The target was a WhiB family transcriptional regulator from Streptomyces.

Target sequence: MTGTTWRDHAACRTEDPDLFFPLGTDGTWALQIEQAKDVCRRCPVAEACLTYASAHHVSDGIFGGLTSWERRSIERRKARGRCEPEYPHPATSLAEALERRTTPTDDGHLLWTGVSHVSFHGQRYTGARASFLLAHGREPVGIVRRTCTTRGCVHGEHIADQEMRDTEDVCGSRKGYHRHRARGEDACEACRIANTQEGRRLRATGSTKAAA

Starting minibinder sequence: SSSFLSRFSPSKREIVIDLLRKLSKELKYKKNLSEEELRRVTEERVREARERGLSREDIKIFLRFAADNPHRFVNKPEVVELFKRVVREILREV

Folding the sequences together gives this model.
């Protein structure tokens, strides 16, 4: 590992090393912990420091603004699929908060990589709801659902709320047939034809999916 | 954390804290630490512990803590493994 290069820029390298190695969590140790965290908050390499501590399973000390207990708690939640990395500083926008928990794909999808909500300014959002708000500039109505076939995608153009689904033109499909029935109206000719064709395919193939 | 210090009587806790700080100051940012230097410094802290009234069991608790928490004392990954080995060897000799 070439990890000593980032250490040359660490805010803590000129401090008493003992500051970052408290021996308890309460009383005077709590004050020491907050003092050490203040140094880490101004550290330009806090993320590299935290990455080092994770990679090397560092069991003690404050690295990247987190105590060893906080790092262990994060690692336990990650092992159970319940946790995202703790960042040294809060996101400065909802877009940044979402970006931290998503990964774009080469084929134009945006995969949710988090295990819980995006929190911003005291509000909690699912990844899909945060993405909807950013993409459409309004709060979603009802459940936000994926419209593409890529599991886990939360790309703003690949999600829809209930209002969008209710206004979608689905005539000429089995979905449109069922929508007519749910509204208590007769299905239009295109929807009746599509529904009949779906039944024919099911009997022939065991699938209701339309041929591409 | 607090359970480590709780293994010592209150009067011994200040001695243990001081010894940990000395060991850290002697090693933390030193360049080119050798096995010989790691052994020498650690053995000196063990001798000081005895002189200040820590029991054999107290010294074993101290050394186990140091071996389990090497990043408190040394930085480089290769020195970390060397430090752990040296401390565990000294622990067996106590």
């Amino acid at each position: 590992m070439t990890g000593t290069t980032w250490r040359d820029h660490a805010a803590c390298r000129t401090e008493d090393p003992d500051l970052f190695f408290p021996l308890g969590t309460d009383g005077t140790w709590a004050l020491q912990i907050e003092q050490a965290k203040d140094v880490c908050r101004r550290c330009p390499v806090a993320e590299a420091c935290l990455t080092y501590a994770s990679a090397h399973h560092v069991s003690d000390g404050i690295f990247g603004g987190l105590t060893s207990w906080e790092r262990r708690s994060i690692e336990r939640r990650k092992a159970r699929g319940r946790c995202e990395p703790e960042y040294p500083h809060p996101a400065t926008s909802l877009a940044e908060a979402l970006e931290r928990r998503t990964t774009p794909t080469d084929d134009g999808h945006l995969l949710w990589t988090g295990v819980s909500h995006v929190s911003f300014h005291g509000q909690r959002y699912t990844g899909a709801r945060a993405s909807f708000l950013l993409a459409h500039g309004r709060e979603p109505v009802g459940i936000v659902r994926r419209t593409c076939t890529t599991r886990g995608c939360v790309h703003g153009e690949h999600i829809a709320d209930q209002e969008m689904r209710d206004t979608e033109d689905v005539c000429g499909s089995r979905k449109g047939y069922h929508r007519h029935r749910a509204r208590g109206e007769d299905a239009c000719e295109a929807c009746r034809i599509a529904n009949t064709q779906e039944g024919r395919r099911l009997r022939a193939t065991g699938s209701t999916k339309a041929a591409a | 954390s607090s359970s480590f210090l709780s293994r010592f009587s209150p009067s011994k806790r200040e001695i243990v804290i001081d010894l940990l700080r000395k060991l850290s100051k002697e090693l933390k940012y030193k360049k080119n630490l050798s096995e010989e230097e790691l052994r020498r410094v650690t053995e000196e802290r063990v001798r000081e512990a005895r002189e200040r009234g820590l029991s054999r069991e107290d010294i074993k608790i101290f050394l186990r803590f140091a071996a389990d928490n090497p990043h408190r004392f040394v930085n480089k990954p290769e020195v970390v493994e060397l430090f752990k080995r040296v401390v565990r060897e000294i622990l067996r000799e106590v």

All structures and outcomes described here are predictions from a structural model and have not been verified by measurement.

## Design 1: position 72

The predicted effect of p.Arg72Phe on binding was severely detrimental. In the starting binder, loop residue Arg72 formed a salt bridge with target Asp60, hydrogen-bonded to the backbone of target Phe21, and lay against Phe21 and Leu23. With phenylalanine, the complex could not be modelled reliably. The ring offers neither charge nor a hydrogen-bond donor, so the site probably needed more than bulk. The starting binder remained the template, meaning the best design so far and the basis for the next edit.

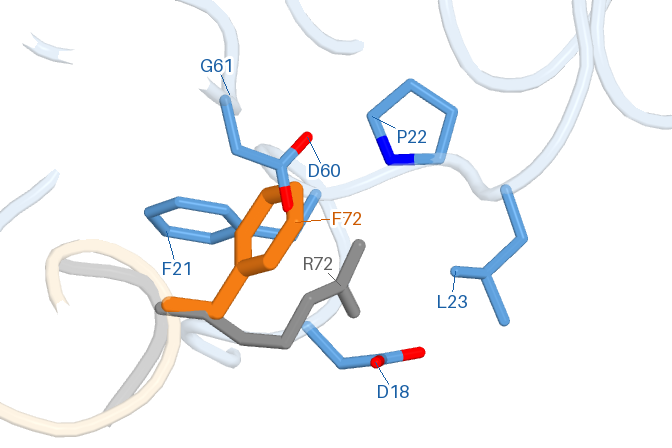
p.Arg72Phe overlaid on the earlier pose near target Phe21, Leu23 and Asp60, with the old side chain gray, the new one orange and target residues blue. Throughout, dashed lines are the polar contacts of just the one model drawn; some don't hold up in repeat predictions, and the text doesn't count them.

## Design 2: position 5

The verdict on p.Leu5Lys was reduced predicted binding, and the edit was dropped. Leu5, in the binder's first helix, had rested against target Leu23 and Trp29. Lysine exchanged those contacts for a salt bridge with target Asp26. Binder Ile17 also shifted from target Trp29 to Leu23, which binder Leu20 no longer reached. The new charge pair apparently did not compensate for disturbing this hydrophobic cluster.

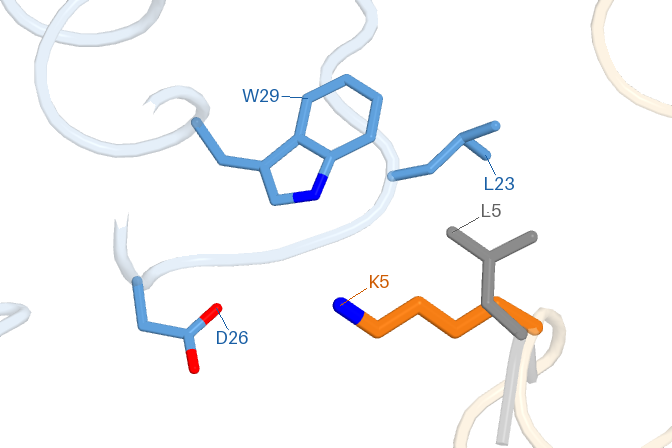
p.Leu5Lys with target Leu23, Asp26 and Trp29.

## Design 3: position 29

For p.Tyr29Phe, the computed verdict was neutral, leaving the template as it was. Both rings sat against target Pro17 from the same binder loop. This suggested that the contact depended on the ring, and that the tyrosine hydroxyl added little at this stage.

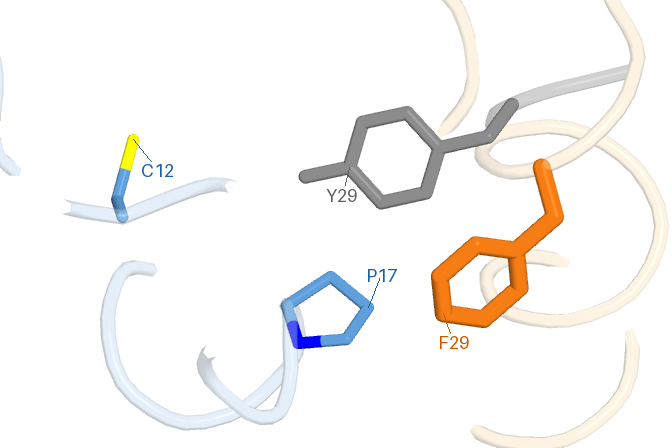
p.Tyr29Phe with target Cys12 and Pro17.

## Design 4: position 69

Relative to the template, p.Asn69Arg was predicted to favor complex formation, and it was carried forward. Arginine kept this binder loop's contact with target Asp60, although the hydrogen bonds from Asn69 and binder Asp68 to target Ser59 disappeared. The backbone of binder Asn75 gained a hydrogen bond to target Arg7. A positive charge near Asp60 may have helped, but no salt bridge from Arg69 was seen.

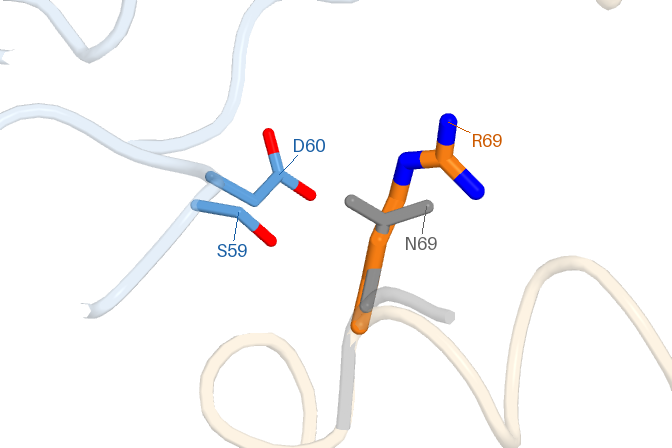
p.Asn69Arg with target Ser59 and Asp60.

## Design 5: position 17

The modelled effect of p.Ile17Leu on binding was neutral, and it was not kept. In the current template, this residue of the binder's second helix only grazed target Leu23, and leucine did the same. So light a contact presumably could not distinguish two similar hydrophobic side chains.

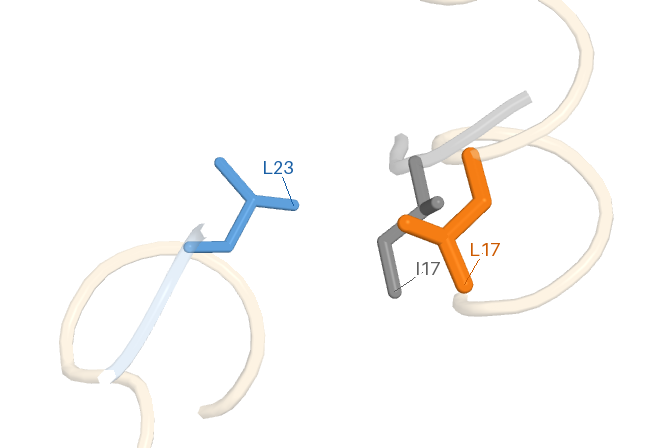
p.Ile17Leu with target Leu23.

## Design 6: positions 3, 69 and 79

The verdict on p.Ser3Gly/p.Arg69Asn/p.Val79Leu was weaker predicted binding, so the template stood. Returning to Asn69 restored both hydrogen bonds to target Ser59, but undid the edit favored in design 4. Binder positions 3 and 79 had no stable target contact in either form. However, binder Ser1 and Ser2 lost their hydrogen bonds to target Asp26 and Leu23, perhaps because glycine loosened the start of the first helix. Either disturbance could have contributed.

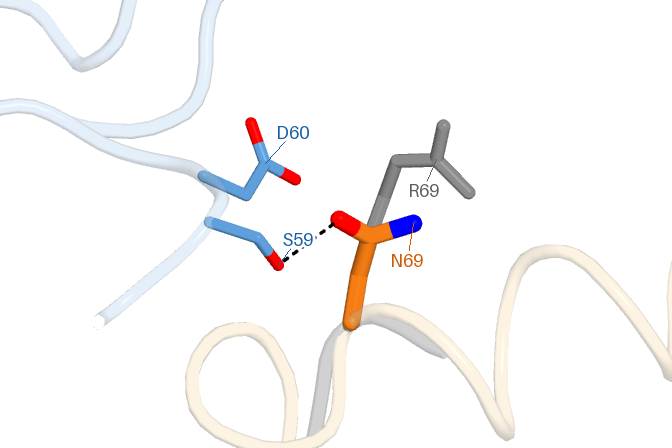
p.Arg69Asn with target Ser59 and Asp60.

## Design 7: positions 2, 21 and 69

For p.Ser2Ala/p.Arg21His/p.Arg69Asp, the computed verdict was a large loss, and the set was discarded. No dependable binding arrangement emerged. In the template, Ser2 had hydrogen-bonded to the backbone of target Leu23, Arg21 in the second helix had formed a salt bridge with target Asp18, and Arg69 had touched target Asp60. Alanine lacks the hydroxyl, histidine is shorter and mostly uncharged, and aspartate could repel Asp60. All three were plausible causes, and none was tested alone.

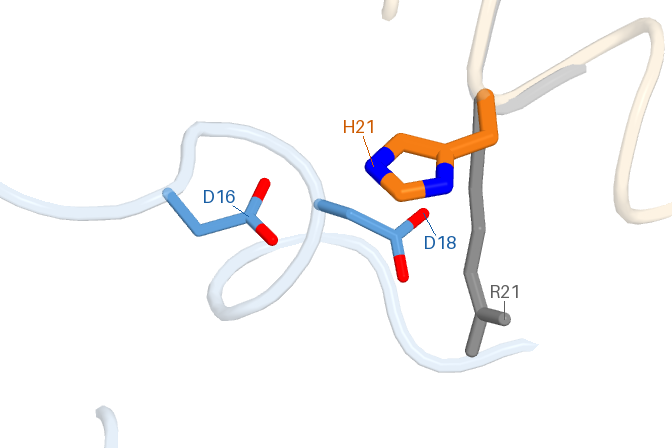
p.Arg21His overlaid on the earlier pose near target Asp16 and Asp18.

## Design 8: position 76

Compared with the template, p.Lys76Tyr appeared in the model to favor complex formation, and this design became the new template. The binder's loop lysine had only brushed target Thr4, whereas tyrosine settled against target Arg7. Binder Pro77 also met Arg7, and binder Lys31 gained a salt bridge with target Asp8. An aromatic ring can lie along an arginine side chain without the repulsion a lysine would bring, which may explain the gain.

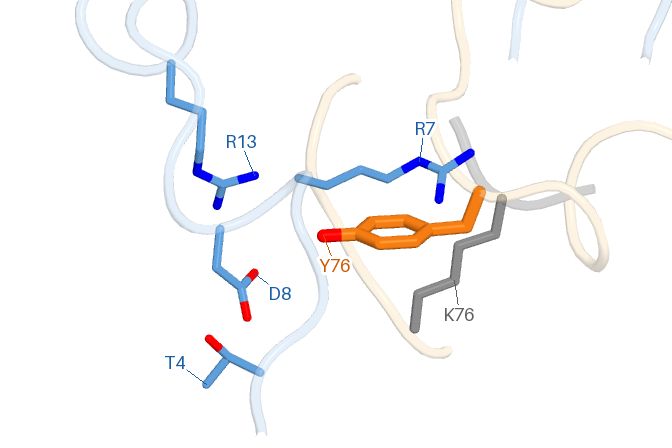
p.Lys76Tyr with target Thr4, Arg7, Asp8 and Arg13.

## Design 9: position 28

The predicted effect of p.Lys28Phe on binding was neutral, and the template was unchanged. In this binder loop, lysine had touched target Pro17, while phenylalanine reached both Pro17 and Phe21. Binder Arg21, Tyr29 and Asn75 gained polar contacts with target Asp16, Glu15 and Arg7, respectively, and binder Pro77 left Arg7. The contacts did not explain why this broader interface brought no clear benefit.

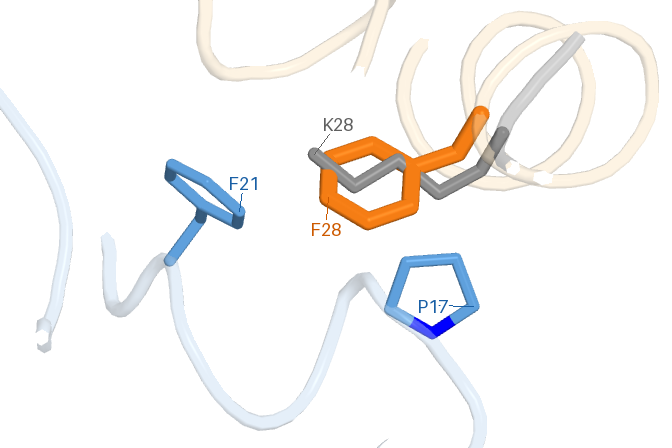
p.Lys28Phe with target Pro17 and Phe21.

## Design 10: positions 7, 28 and 75

The verdict on p.Arg7Lys/p.Lys28Phe/p.Asn75Trp was improved predicted binding, and all three edits entered the template. Binder Asn75 had offered only a backbone hydrogen bond to target Arg7. Tryptophan kept that bond and spread its large ring system across target Trp6, Arg7, Ala10 and Cys12. Phe28 again reached target Pro17 and Phe21, while binder position 7 stayed out of regular contact.

Elsewhere, binder Tyr29 gained contacts with target Cys12 and the Glu15 backbone, and binder Arg21 met target Asp16. Binder His71 and Pro77 lost contact with target Tyr52 and Arg7, respectively. Since Phe28 alone had been neutral, Trp75 was a plausible source of the gain, but no design isolated it.

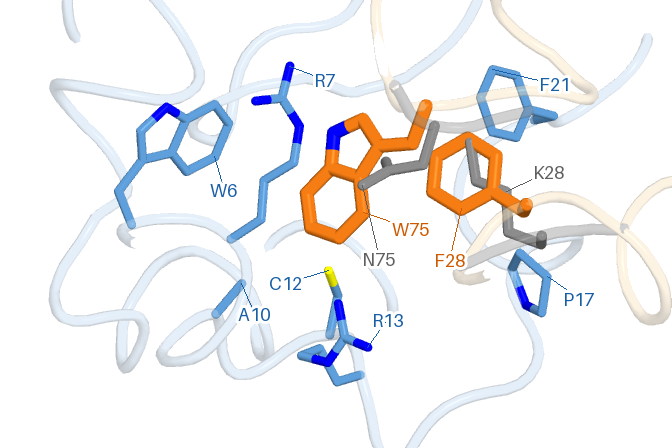
p.Asn75Trp and p.Lys28Phe with target Trp6, Arg7, Ala10, Cys12, Pro17 and Phe21.

## Design 11: positions 3, 18 and 61

For p.Ser3Ala/p.Asp18Glu/p.Ile61Glu, the computed verdict was neutral, and none was retained. These positions in the binder's first, second and fourth helices had no lasting target contact before or after. That probably explained why even a hydrophobic-to-acidic exchange at position 61 was tolerated.

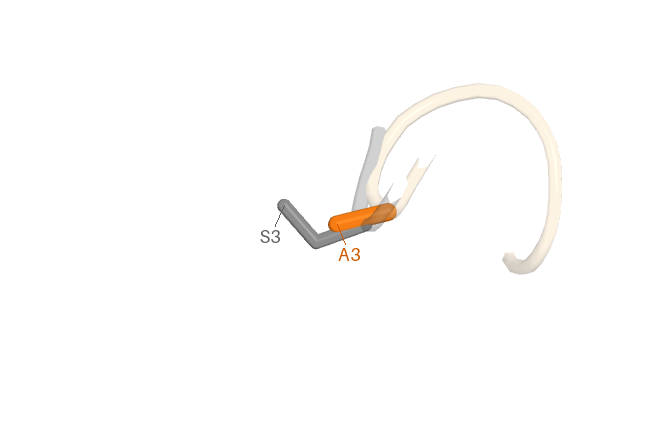
p.Ser3Ala, with no target residue near enough to draw.

## Design 12: positions 5, 29 and 72

Relative to the template, p.Leu5Met/p.Tyr29Glu/p.Arg72Lys was predicted to strongly disfavor complex formation, and it was set aside. Met5 lost target Trp29 and only skimmed Leu23. Binder Tyr29 had lain against target Cys12, Arg13 and Pro17 and hydrogen-bonded to the backbone of Cys12 and Glu15, whereas glutamate kept just a faint contact with Arg13.

Binder Arg72 had by now bridged both target Asp18 and Asp60. Lysine kept the Asp18 salt bridge and lay against Phe21, but lost Asp60 and the hydrogen bond to the Phe21 backbone. Its single amino group probably could not serve as many partners as arginine's broad guanidinium group. Binder Arg21 and Trp75 also lost target Asp16 and Ala10, respectively, while His71 and Pro77 regained their earlier contacts. The loss could not be assigned to any one edit.

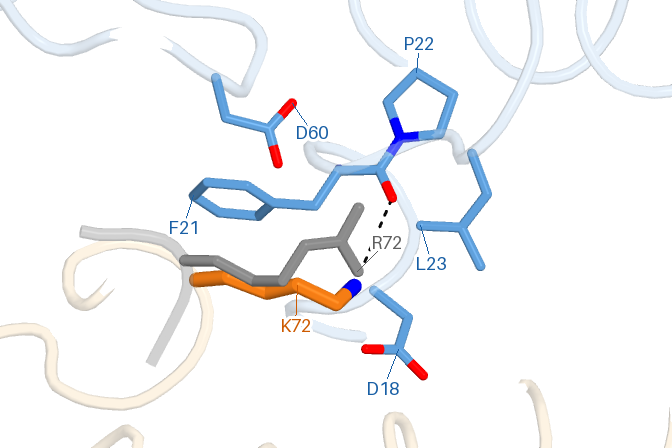
p.Arg72Lys with target Asp18, Phe21, Leu23 and Asp60.

## Design 13: position 14

The modelled effect of p.Glu14Arg on binding was neutral, so the template was retained. Neither side chain engaged the target from this spot in the binder's second helix, which likely made the charge reversal unimportant. Binder Arg21 gained a salt bridge with target Asp16, without evident benefit.

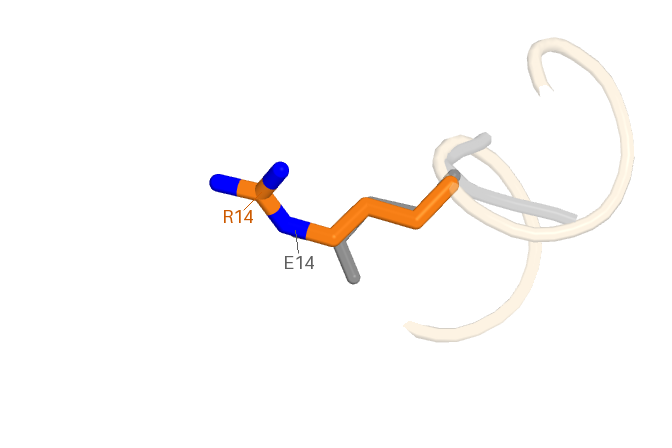
p.Glu14Arg, with no target residue within drawing range.

## Design 14: position 18

The verdict on p.Asp18Glu alone was essentially unchanged predicted binding, and it was not adopted. The edit lengthened an acidic side chain in the binder's second helix, but neither form held a contact with the target, in agreement with design 11.

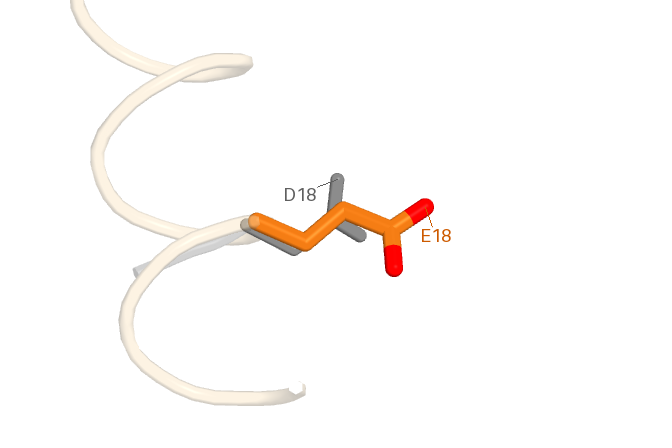
p.Asp18Glu in the binder, with no target residue close enough to show.

## Design 15: positions 31, 32 and 61

For p.Lys31Glu/p.Asn32His/p.Ile61Glu, the computed verdict was neutral, and the template stayed. Reversing the charge at binder loop position 31 removed its salt bridge with target Asp8, while positions 32 and 61 still had no regular partner. The backbone of binder Tyr29 gained a hydrogen bond to target Arg13. The salt bridge therefore seemed dispensable, unless that new bond offset its loss.

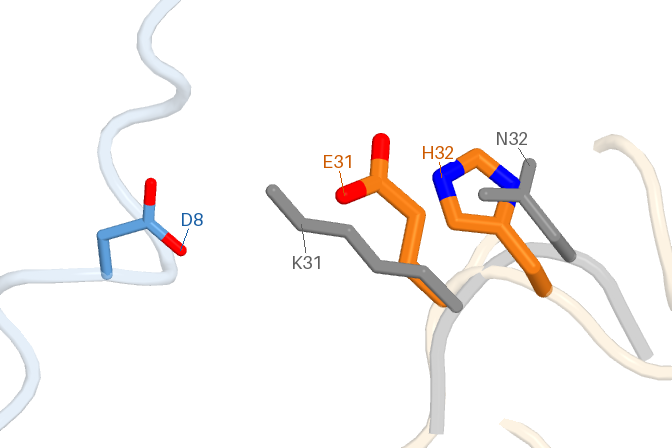
p.Lys31Glu and p.Asn32His with target Asp8.

## Design 16: position 41

Against the template, p.Val41Ala was predicted to leave complex formation about the same, and it was not taken forward. Neither residue made a stable target contact from the binder's third helix, so the smaller side chain presumably cost the interface nothing.

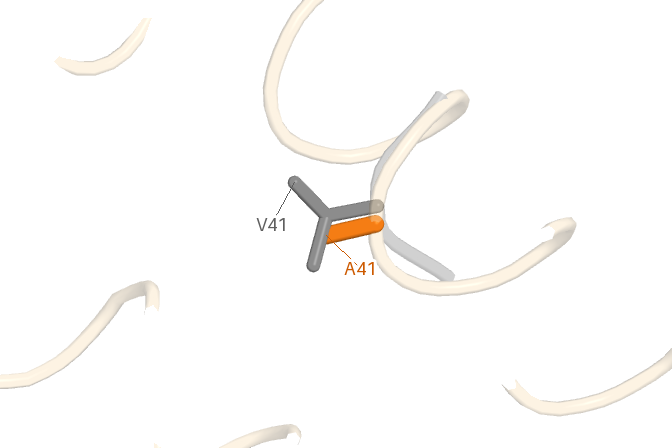
p.Val41Ala, with no target residue near enough to appear.

## Design 17: position 32

The predicted effect of p.Asn32His alone was neutral, and the template was kept. This binder loop position did not engage the target with either residue. Binder Arg21 switched its salt bridge from target Asp18 to Asp16, and the Tyr29 backbone again bonded to target Arg13. Arg21 thus seemed able to use either aspartate.

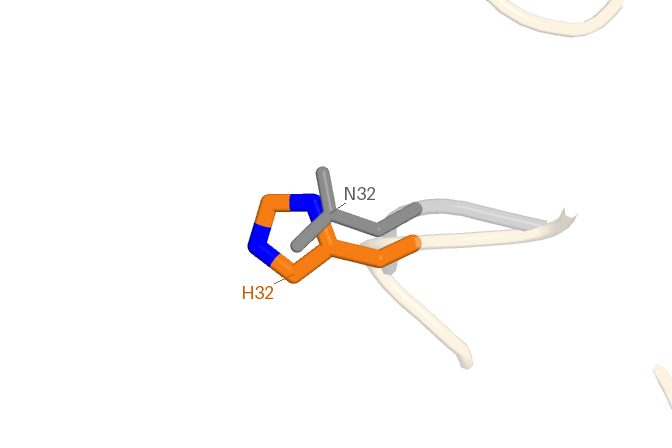
p.Asn32His, with no target residue close enough to draw.

## Design 18: positions 3, 6 and 61

The verdict on p.Ser3Ala/p.Ser6Lys/p.Ile61Glu was little change in predicted binding, and the edits were not kept. None of these helical binder positions held a target contact before or after. Binder Tyr76 picked up target Thr4 and the Tyr29 backbone bonded to target Arg13, but these additions apparently mattered little.

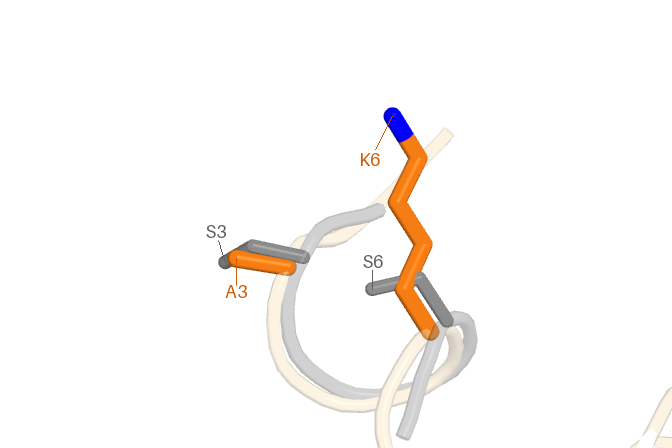
p.Ser3Ala and p.Ser6Lys, with no target residue within drawing range.

## The final design

Design 10 was the best overall, carrying p.Arg7Lys/p.Lys28Phe/p.Asn69Arg/p.Asn75Trp/p.Lys76Tyr. It was predicted to bind far better than the starting binder, with a confidently modelled interface.

Final sequence: SSSFLSKFSPSKREIVIDLLRKLSKELFYKKNLSEEELRRVTEERVREARERGLSREDIKIFLRFAADRPHRFVWYPEVVELFKRVVREILREV

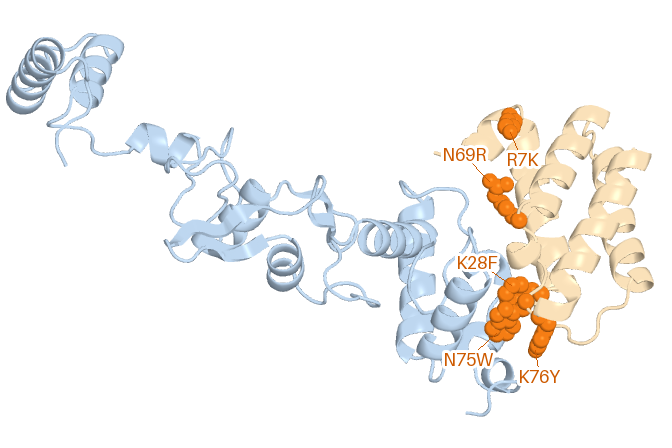
The final complex, with the target pale blue, the binder pale orange and the side chains that differ from the start as orange spheres.

## What the target wants from a binder

The predictions favored arginines facing the target's acidic residues. Binder Arg72 had the strongest support, linking target Asp18, Asp60 and the Phe21 backbone, and both designs that replaced it fared far worse. Binder Arg21 paired with target Asp18 or Asp16. Arginine was also preferred to asparagine at binder position 69, although it held no stable contact in the final complex.

They also favored aromatic rings along the target's N-terminal region: binder Tyr76 against Arg7, Trp75 across Trp6, Arg7, Ala10 and Cys12, and Tyr29 against Cys12, Arg13 and Pro17. Of these, only Tyr76 was shown to help as a single edit. Binder Phe28 fitted against target Pro17 and Phe21 but was neutral alone. The patch formed by target Leu23 and Trp29 suited leucine at binder position 5, with Leu20 and Ser2 also meeting Leu23.

The predictions argued against a positive charge at binder position 5 and against replacing Arg72. Acidic residues at positions 29 and 69, and histidine at 21, were suspect, though tested only in combinations. Extra contacts did not always improve predicted binding, and edits confined to positions away from the target made little difference.